# Reshaping a minibinder against a bacterial PTS sugar transporter subunit IIA

The starting design is a 68-residue minibinder that rests its second and third helices against subunit IIA of a bacterial PTS sugar transporter.

Target sequence: MYTLARMCPIEDILLHAKVQNVHQLFECAAQHLWHRYGLTSQSVAERLAKREKLGSTGLGQGVAIPHARISGLQVPLALFIRPEHPIAFDAPDGKPVGELFLLLVPEHAHQSHLQLLADAVRLFSTRAFRETLRAATTPGDVRRLLLDSQPS

Starting design: FEGYTDEETVDKIIEGVRKAMPSLTPEDVAEVRQFLIRNIQKILDAGNEKAATRLTTFLIYFEAANLQ

Predicted complex (target, then binder):
């Protein structure tokens, strides 16, 4: 069983990322996932960019859920990134994005992976969650918020 | 009709759900969510990544709109 918190360990919560645009964000993510999991960095960044170009994954209100199917991945992974400054992301409300929950799933699709995407969107679309998330200043606080926001 | 996996099928699904959205109950929202997930899966299984991405993008909008 996959949950948002289980897929996003504390080591995959990156605050103060030094990125200025979506390209640098995806390169930062790919480089991190290469170091953590051995995923091919070019493939990860290319898959995220290709998906984003087909339709923005921004939700508005400073939040986005970038996601992609990754060849060779066996289980879903999530990476939370907060850039030092919000970046332009083509969000539907025209606002820059400062809170990004990246969801990477295996190439062979399962409905459980789509359910995870739906769960993430519902959570990050919740005003109370976003307010608490913006107030979290450490990776431990962000992870605790994800754990506390799961139905049990 | 859910056997179609092309852009016309995605357009019809999006149009139908958008039309129904103002009148959905919470139970209806859950049912529509699963309907969208099932159709995205069928489109992915058929190998049409572009169509699947369009419907996935709509799923994101649908979820965000119903939790406001």

Along binder helix 2, I37 and I40 lie against target L114, while Q34 and Q41 form hydrogen bonds nearby. Helix 3 runs from target R51 and L54 across to target V121 and R122. Both chains have a T57, so take care to tell them apart.

All structures and effects on binding described here come from computation, not experiment. Each variant is built on the baseline, the best design so far, and compared with it. Changes always refer to binder residues.

## 1. T57Y + E63T

In binder helix 3, T57 hydrogen-bonds to target R51, and E63 lies against target V121 and R122. Replacing them with tyrosine and threonine is predicted to be strongly deleterious. No reliable binding arrangement emerges. The ring may crowd target R51, or the shorter residue at 63 may lose its reach.

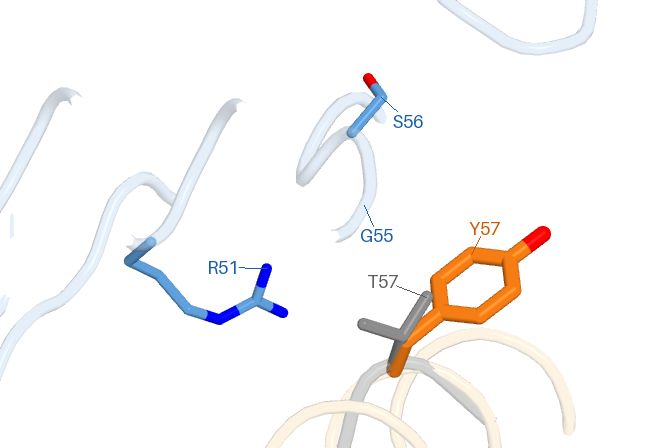
T57Y overlaid on the baseline pose near target R51, G55 and S56, with the old side chain gray, the new one orange and target residues blue. Throughout, dashed lines are the polar contacts of just the one model drawn; some don't hold up in repeat predictions, and the text doesn't count them.

## 2. I40R + Q41F

Binder I40 touches target L114, while Q41 sits against target A109, H110 and Q111 and hydrogen-bonds to the backbone there. With arginine and phenylalanine in their places, the variant ranks far lower and cannot be placed with confidence. Phenylalanine cannot make those hydrogen bonds, and arginine brings charge to a nonpolar contact, so either could be responsible.

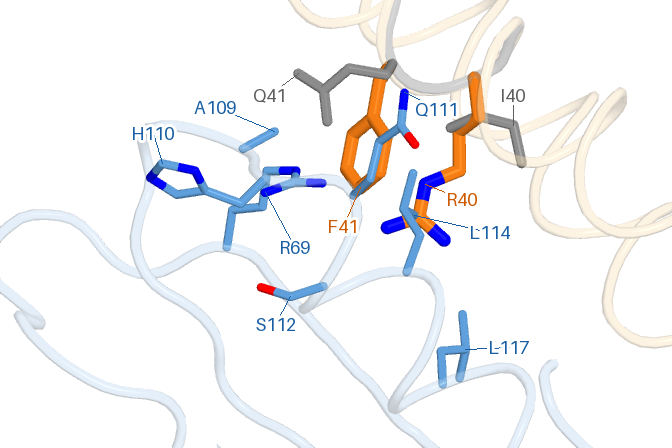
I40R + Q41F overlaid on the baseline pose near target A109, H110, Q111 and L114.

## 3. T56V + I60M

In the middle of helix 3, binder T56 only grazes target R51, H67 and L117, and I60 rests on target T57 and V121. Predicted affinity increases greatly with valine and methionine, and this variant becomes the baseline.

M60 keeps the old contacts and adds target H67, while V56 remains loosely engaged. Elsewhere, binder E63 gains a salt bridge to target R122, and binder L44 leaves target A109. The longer, flexible methionine plausibly fills this patch better, though this variant alone cannot separate the changes.

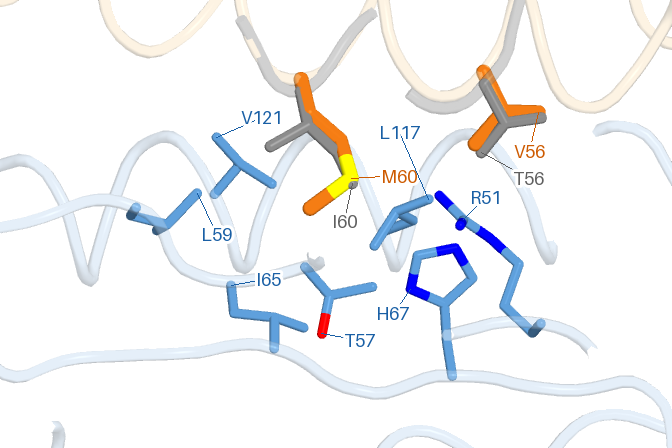
T56V + I60M among target R51, T57, H67, L117 and V121.

## 4. I37V + E63F

Binder I37 nestles against target Q111, L114 and Q115. Binder E63 contacts target A118 and V121 and pairs with the charge of R122. Together, these changes are predicted to destabilize the complex severely, leaving no dependable pose. Valine offers less surface for packing and phenylalanine cannot form a salt bridge, and both losses may matter.

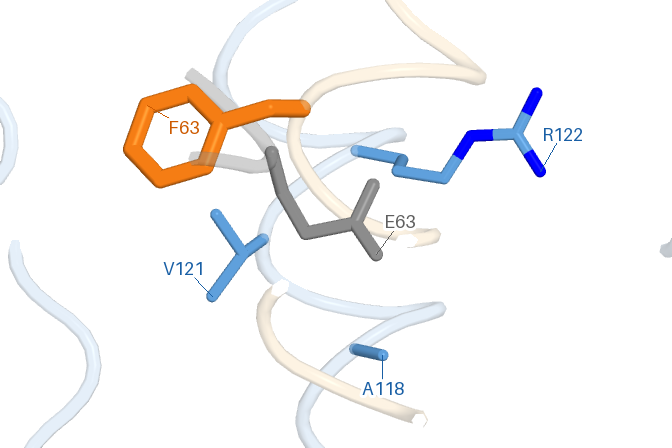
E63F superimposed on the baseline pose beside target A118, V121 and R122.

## 5. R33V + I37Y

On helix 2, R33 touches target R122 despite their like charges, and I37 fits against target Q111, L114 and Q115. The combination of valine and tyrosine is predicted to be highly damaging. Its contacts are uncertain, but any relief from charge repulsion may be outweighed by forcing a large ring into the space at 37.

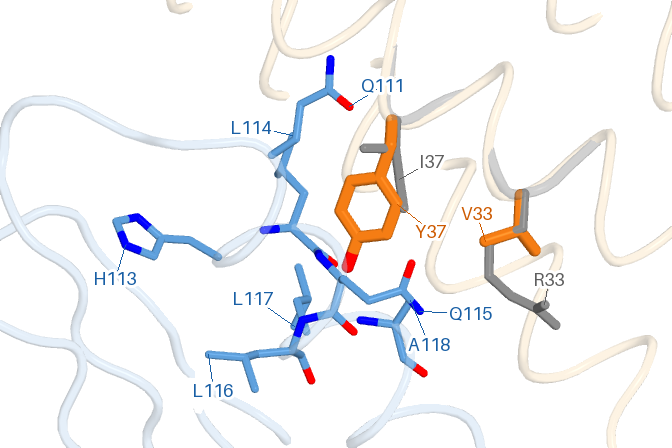
R33V + I37Y superimposed on the baseline pose near target Q111, L114, Q115 and A118.

## 6. E49T + L59R

Binder E49, early in helix 3, forms a salt bridge with target R69, while binder L59 just brushes target L114 and A118. This variant ranks far below the baseline and has no trustworthy pose. Possible causes are the loss of the acidic partner for R69 and the arrival of a bulky charge beside nonpolar residues.

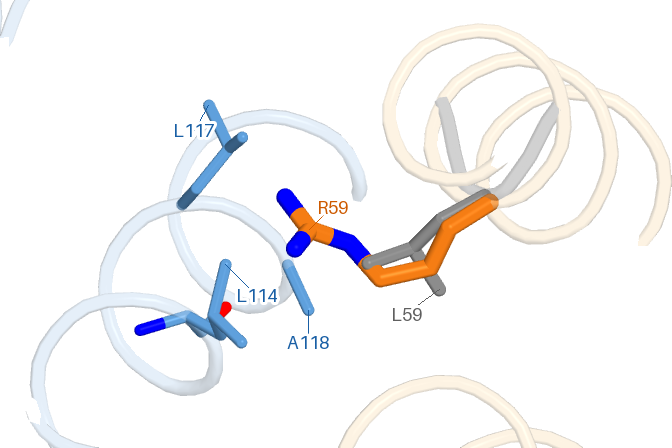
L59R laid over the baseline pose near target L114, L117 and A118.

## 7. T53D

Binder T53, on helix 3, leans on target R51 and L54. Aspartate here is predicted to be strongly beneficial and is carried forward.

D53 preserves that packing and forms salt bridges with target R51 and R69. Binder L44 and E49 also settle against R69, and E49 gains a salt bridge to target R47. A short side chain with a polar tip seems well placed to engage this arginine-rich patch.

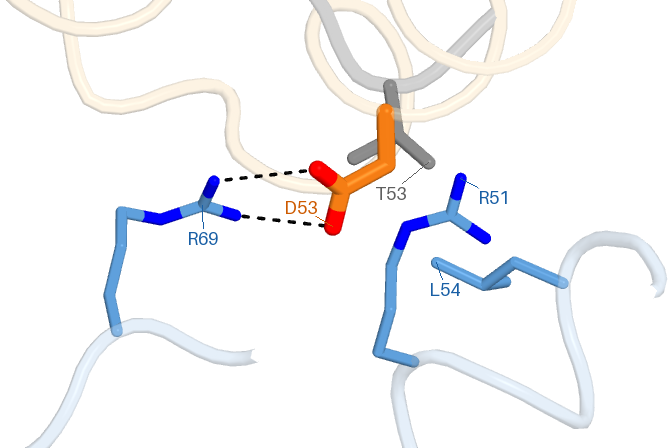
T53D with target R51, L54 and R69.

## 8. V56T

Binder V56 now rests against target H67. Restoring the original threonine is predicted to be neutral, and the baseline keeps valine. T56 only skims target R51, H67, L114 and L117. Since these similarly shaped residues serve about equally well, I60M probably supplies most of the gain in variant 3.

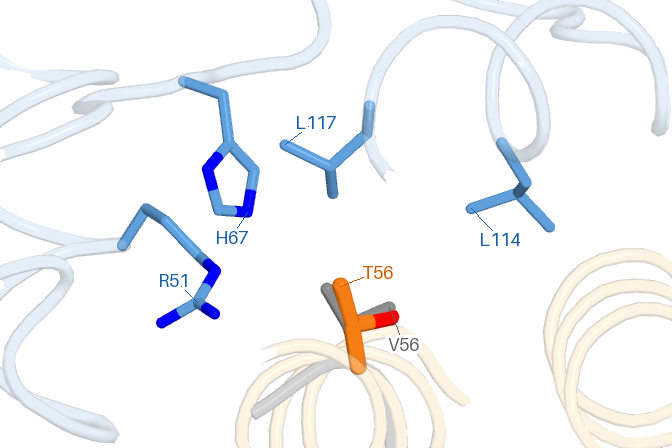
V56T with target R51, H67, L114 and L117.

## 9. E49L + E63Q

Binder E49 forms salt bridges with target R47 and R69, and binder E63 lies along target A118, V121 and R122. When both lose their charge, predicted affinity decreases sharply and no convincing pose remains. The target's arginines likely favor an acidic partner at one or both ends of helix 3.

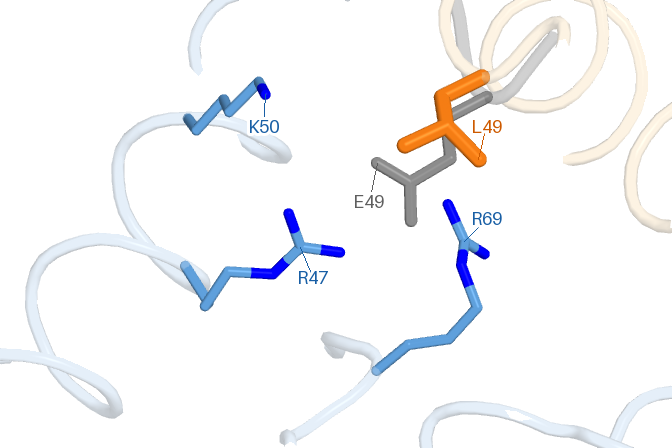
E49L laid over the baseline pose near target R47, K50 and R69.

## 10. T57N + L67A

Binder T57 hydrogen-bonds to target R51, and L67, in the binder's tail, touches target R122. Asparagine and alanine are predicted to stabilize the complex, and both join the baseline.

N57 retains the bond to R51 and also bonds to the backbone of target L54. A67 sits against target S125, and binder Q41 picks up packing with target A109. The gain could reflect a better polar fit at 57, a less bulky tail, or both.

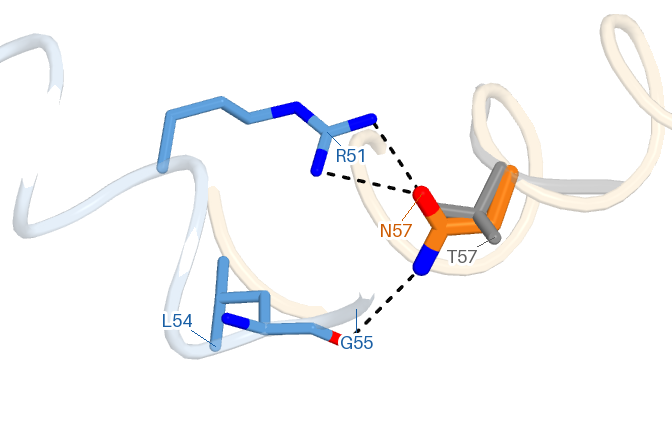
T57N beside target R51, L54 and G55.

## 11. Q34D + D53E

Binder Q34 hydrogen-bonds to target Q115, while D53 touches target L54 and pairs with R51 and R69. The variant ranks much lower, and the binder adopts a different pose.

D34 makes no consistent contact, and E53 lies against target L114 instead of the arginines. Glutamate keeps the charge but adds length, which may spoil the fit, although shortening residue 34 could also contribute.

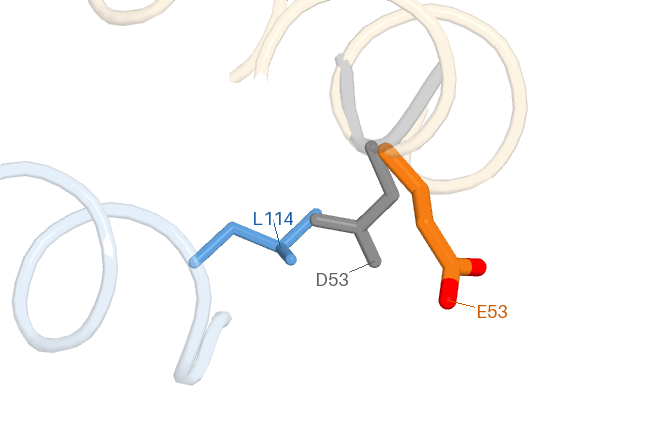
D53E near target L114, with the baseline binder laid onto the variant's pose.

## 12. I37V + E49Q

Binder I37 contacts target Q111, L114 and Q115, and binder E49 pairs with target R47 and R69. Valine and glutamine together are predicted to be strongly deleterious.

V37 no longer reaches Q115, Q49 has no salt bridges and scarcely meets R69, and binder Q41 loses its packing against target A109. Even chemically conservative changes appear costly when they remove a well-placed methyl group or charge, though the share of each is unknown.

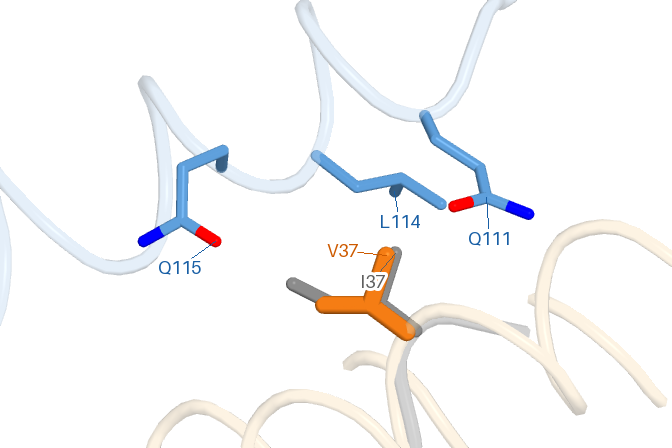
I37V against target Q111, L114 and Q115.

## 13. D53N

Binder D53 rests on target R51 and L54 and forms salt bridges with R51 and R69. Its uncharged counterpart, asparagine, is predicted to be tolerated, ranking about level with the baseline, which keeps D53.

N53 hydrogen-bonds to R51 and still touches L54. This refines the lesson of variant 7: size and a polar contact with R51 seem to matter more here than negative charge.

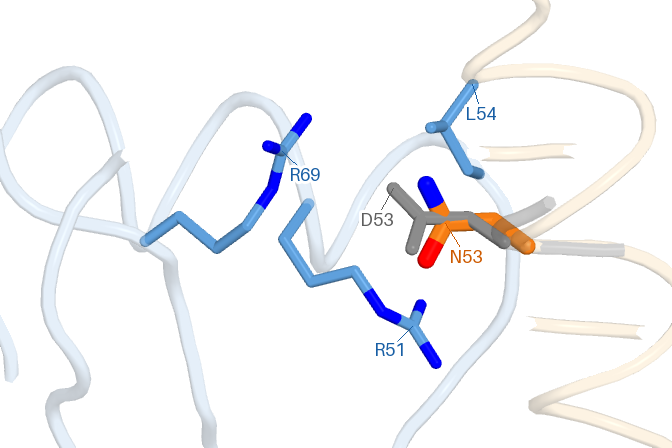
D53N with target R51, L54 and R69.

## 14. D53E + N57H

Binder D53 and N57 both engage target R51 and L54, and D53 also pairs with target R69. With glutamate and histidine, predicted affinity decreases steeply.

E53 shifts to target L114, and H57 makes only glancing contact with R51. Binder Q41 loses its hold on target A109, and binder E49 its salt bridge to target R47. Larger residues probably fit poorly here. D53E also appears in variant 11, which casts suspicion on it, but it is not tested alone.

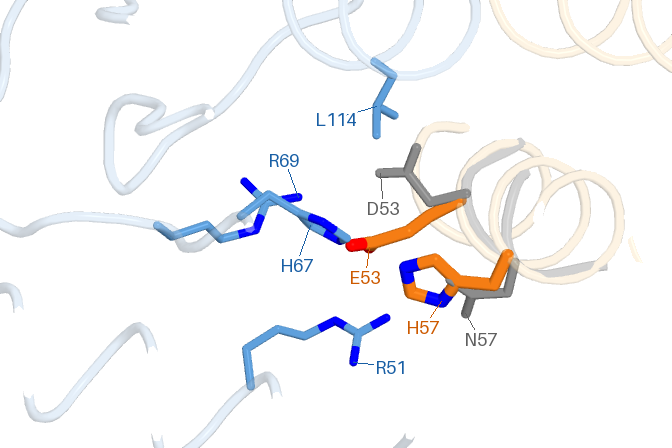
D53E + N57H near target R51, H67, R69 and L114, with the baseline binder laid onto the variant's pose.

## 15. E63W + Q68T

Binder E63 lies on target A118 and V121 and forms a salt bridge with R122. The binder's last residue, Q68, hardly meets target S125, T126 and R127. These changes are predicted to be severely damaging, and the binder's placement becomes uncertain. Because Q68 is so peripheral, trading the glutamate for a bulky ring is the likelier cause.

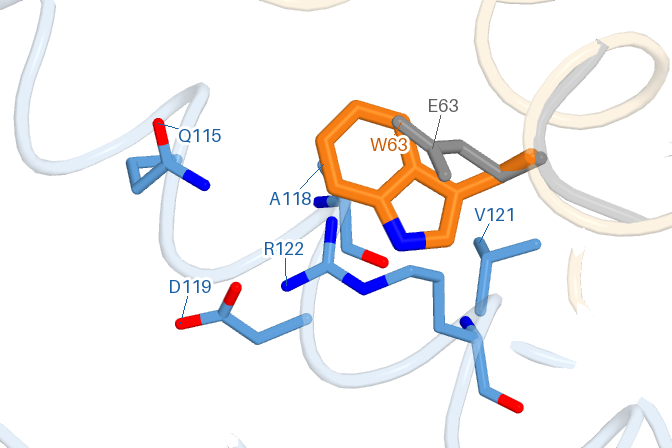
E63W overlaid on the baseline pose near target A118, D119, V121 and R122.

## 16. Q34H + Q41T

These helix 2 glutamines supply hydrogen bonds, Q34 to target Q115 and Q41 to the backbone of target A109 and Q111. Replacing them is predicted to destabilize the complex.

H34 finds no lasting partner, and T41 keeps only packing against target H110, which binder L44 now touches too. Glutamine's length and amide tip probably allow bonds that these replacements cannot reproduce.

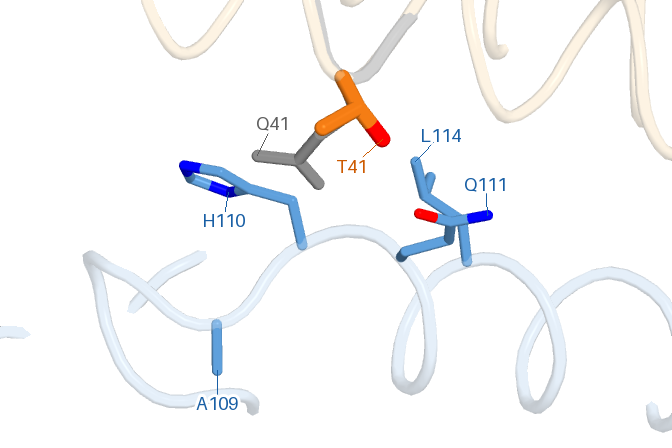
Q41T beside target A109, H110, Q111 and L114.

## 17. N57S

Binder N57 hydrogen-bonds to target R51 and to the backbone of target L54. Serine is predicted to be neutral, so asparagine stays. S57 keeps only the bond to R51. The backbone bond therefore seems dispensable, and it may not explain the gain in variant 10.

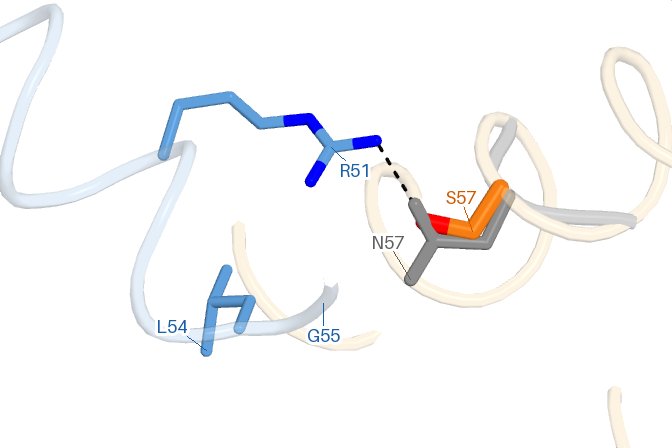
N57S beside target R51, L54 and G55.

## The final design and what the target favors

The best design is variant 10, which carries T53D + T56V + T57N + I60M + L67A. It ranks far higher than the start, and its interface is predicted with confidence.

Final sequence: FEGYTDEETVDKIIEGVRKAMPSLTPEDVAEVRQFLIRNIQKILDAGNEKAADRLVNFLMYFEAANAQ

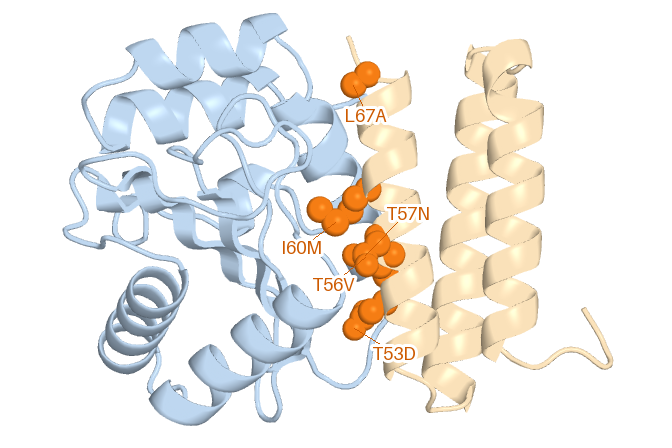
The whole final complex, with the target pale blue, the binder pale orange and the side chains that differ from the start as orange spheres.

On binder helix 2, the predictions favor keeping the isoleucines at 37 and 40 against target L114, flanked by glutamines at 34 and 41 for hydrogen bonding. The evidence for these comes from paired changes, so their individual importance is less certain.

On helix 3, they favor glutamate at 49, facing target R47 and R69, and at 63, facing target R122, again judging from paired changes. Between these, target R51 is best met by compact polar residues: aspartate or asparagine at 53, and asparagine or serine at 57. A flexible, nonpolar methionine at 60 appears to suit target T57, H67 and V121. Binder position 56 accepts valine or threonine, and alanine suffices at 67.

The variants that rank lower suggest what to avoid: aromatic rings at binder positions 37, 41, 57 or 63, arginine at 40 or 59 beside target L114, a longer side chain at 53, shorter ones at 34, 37 or 41, and removal of the acidic residues at 49 and 63.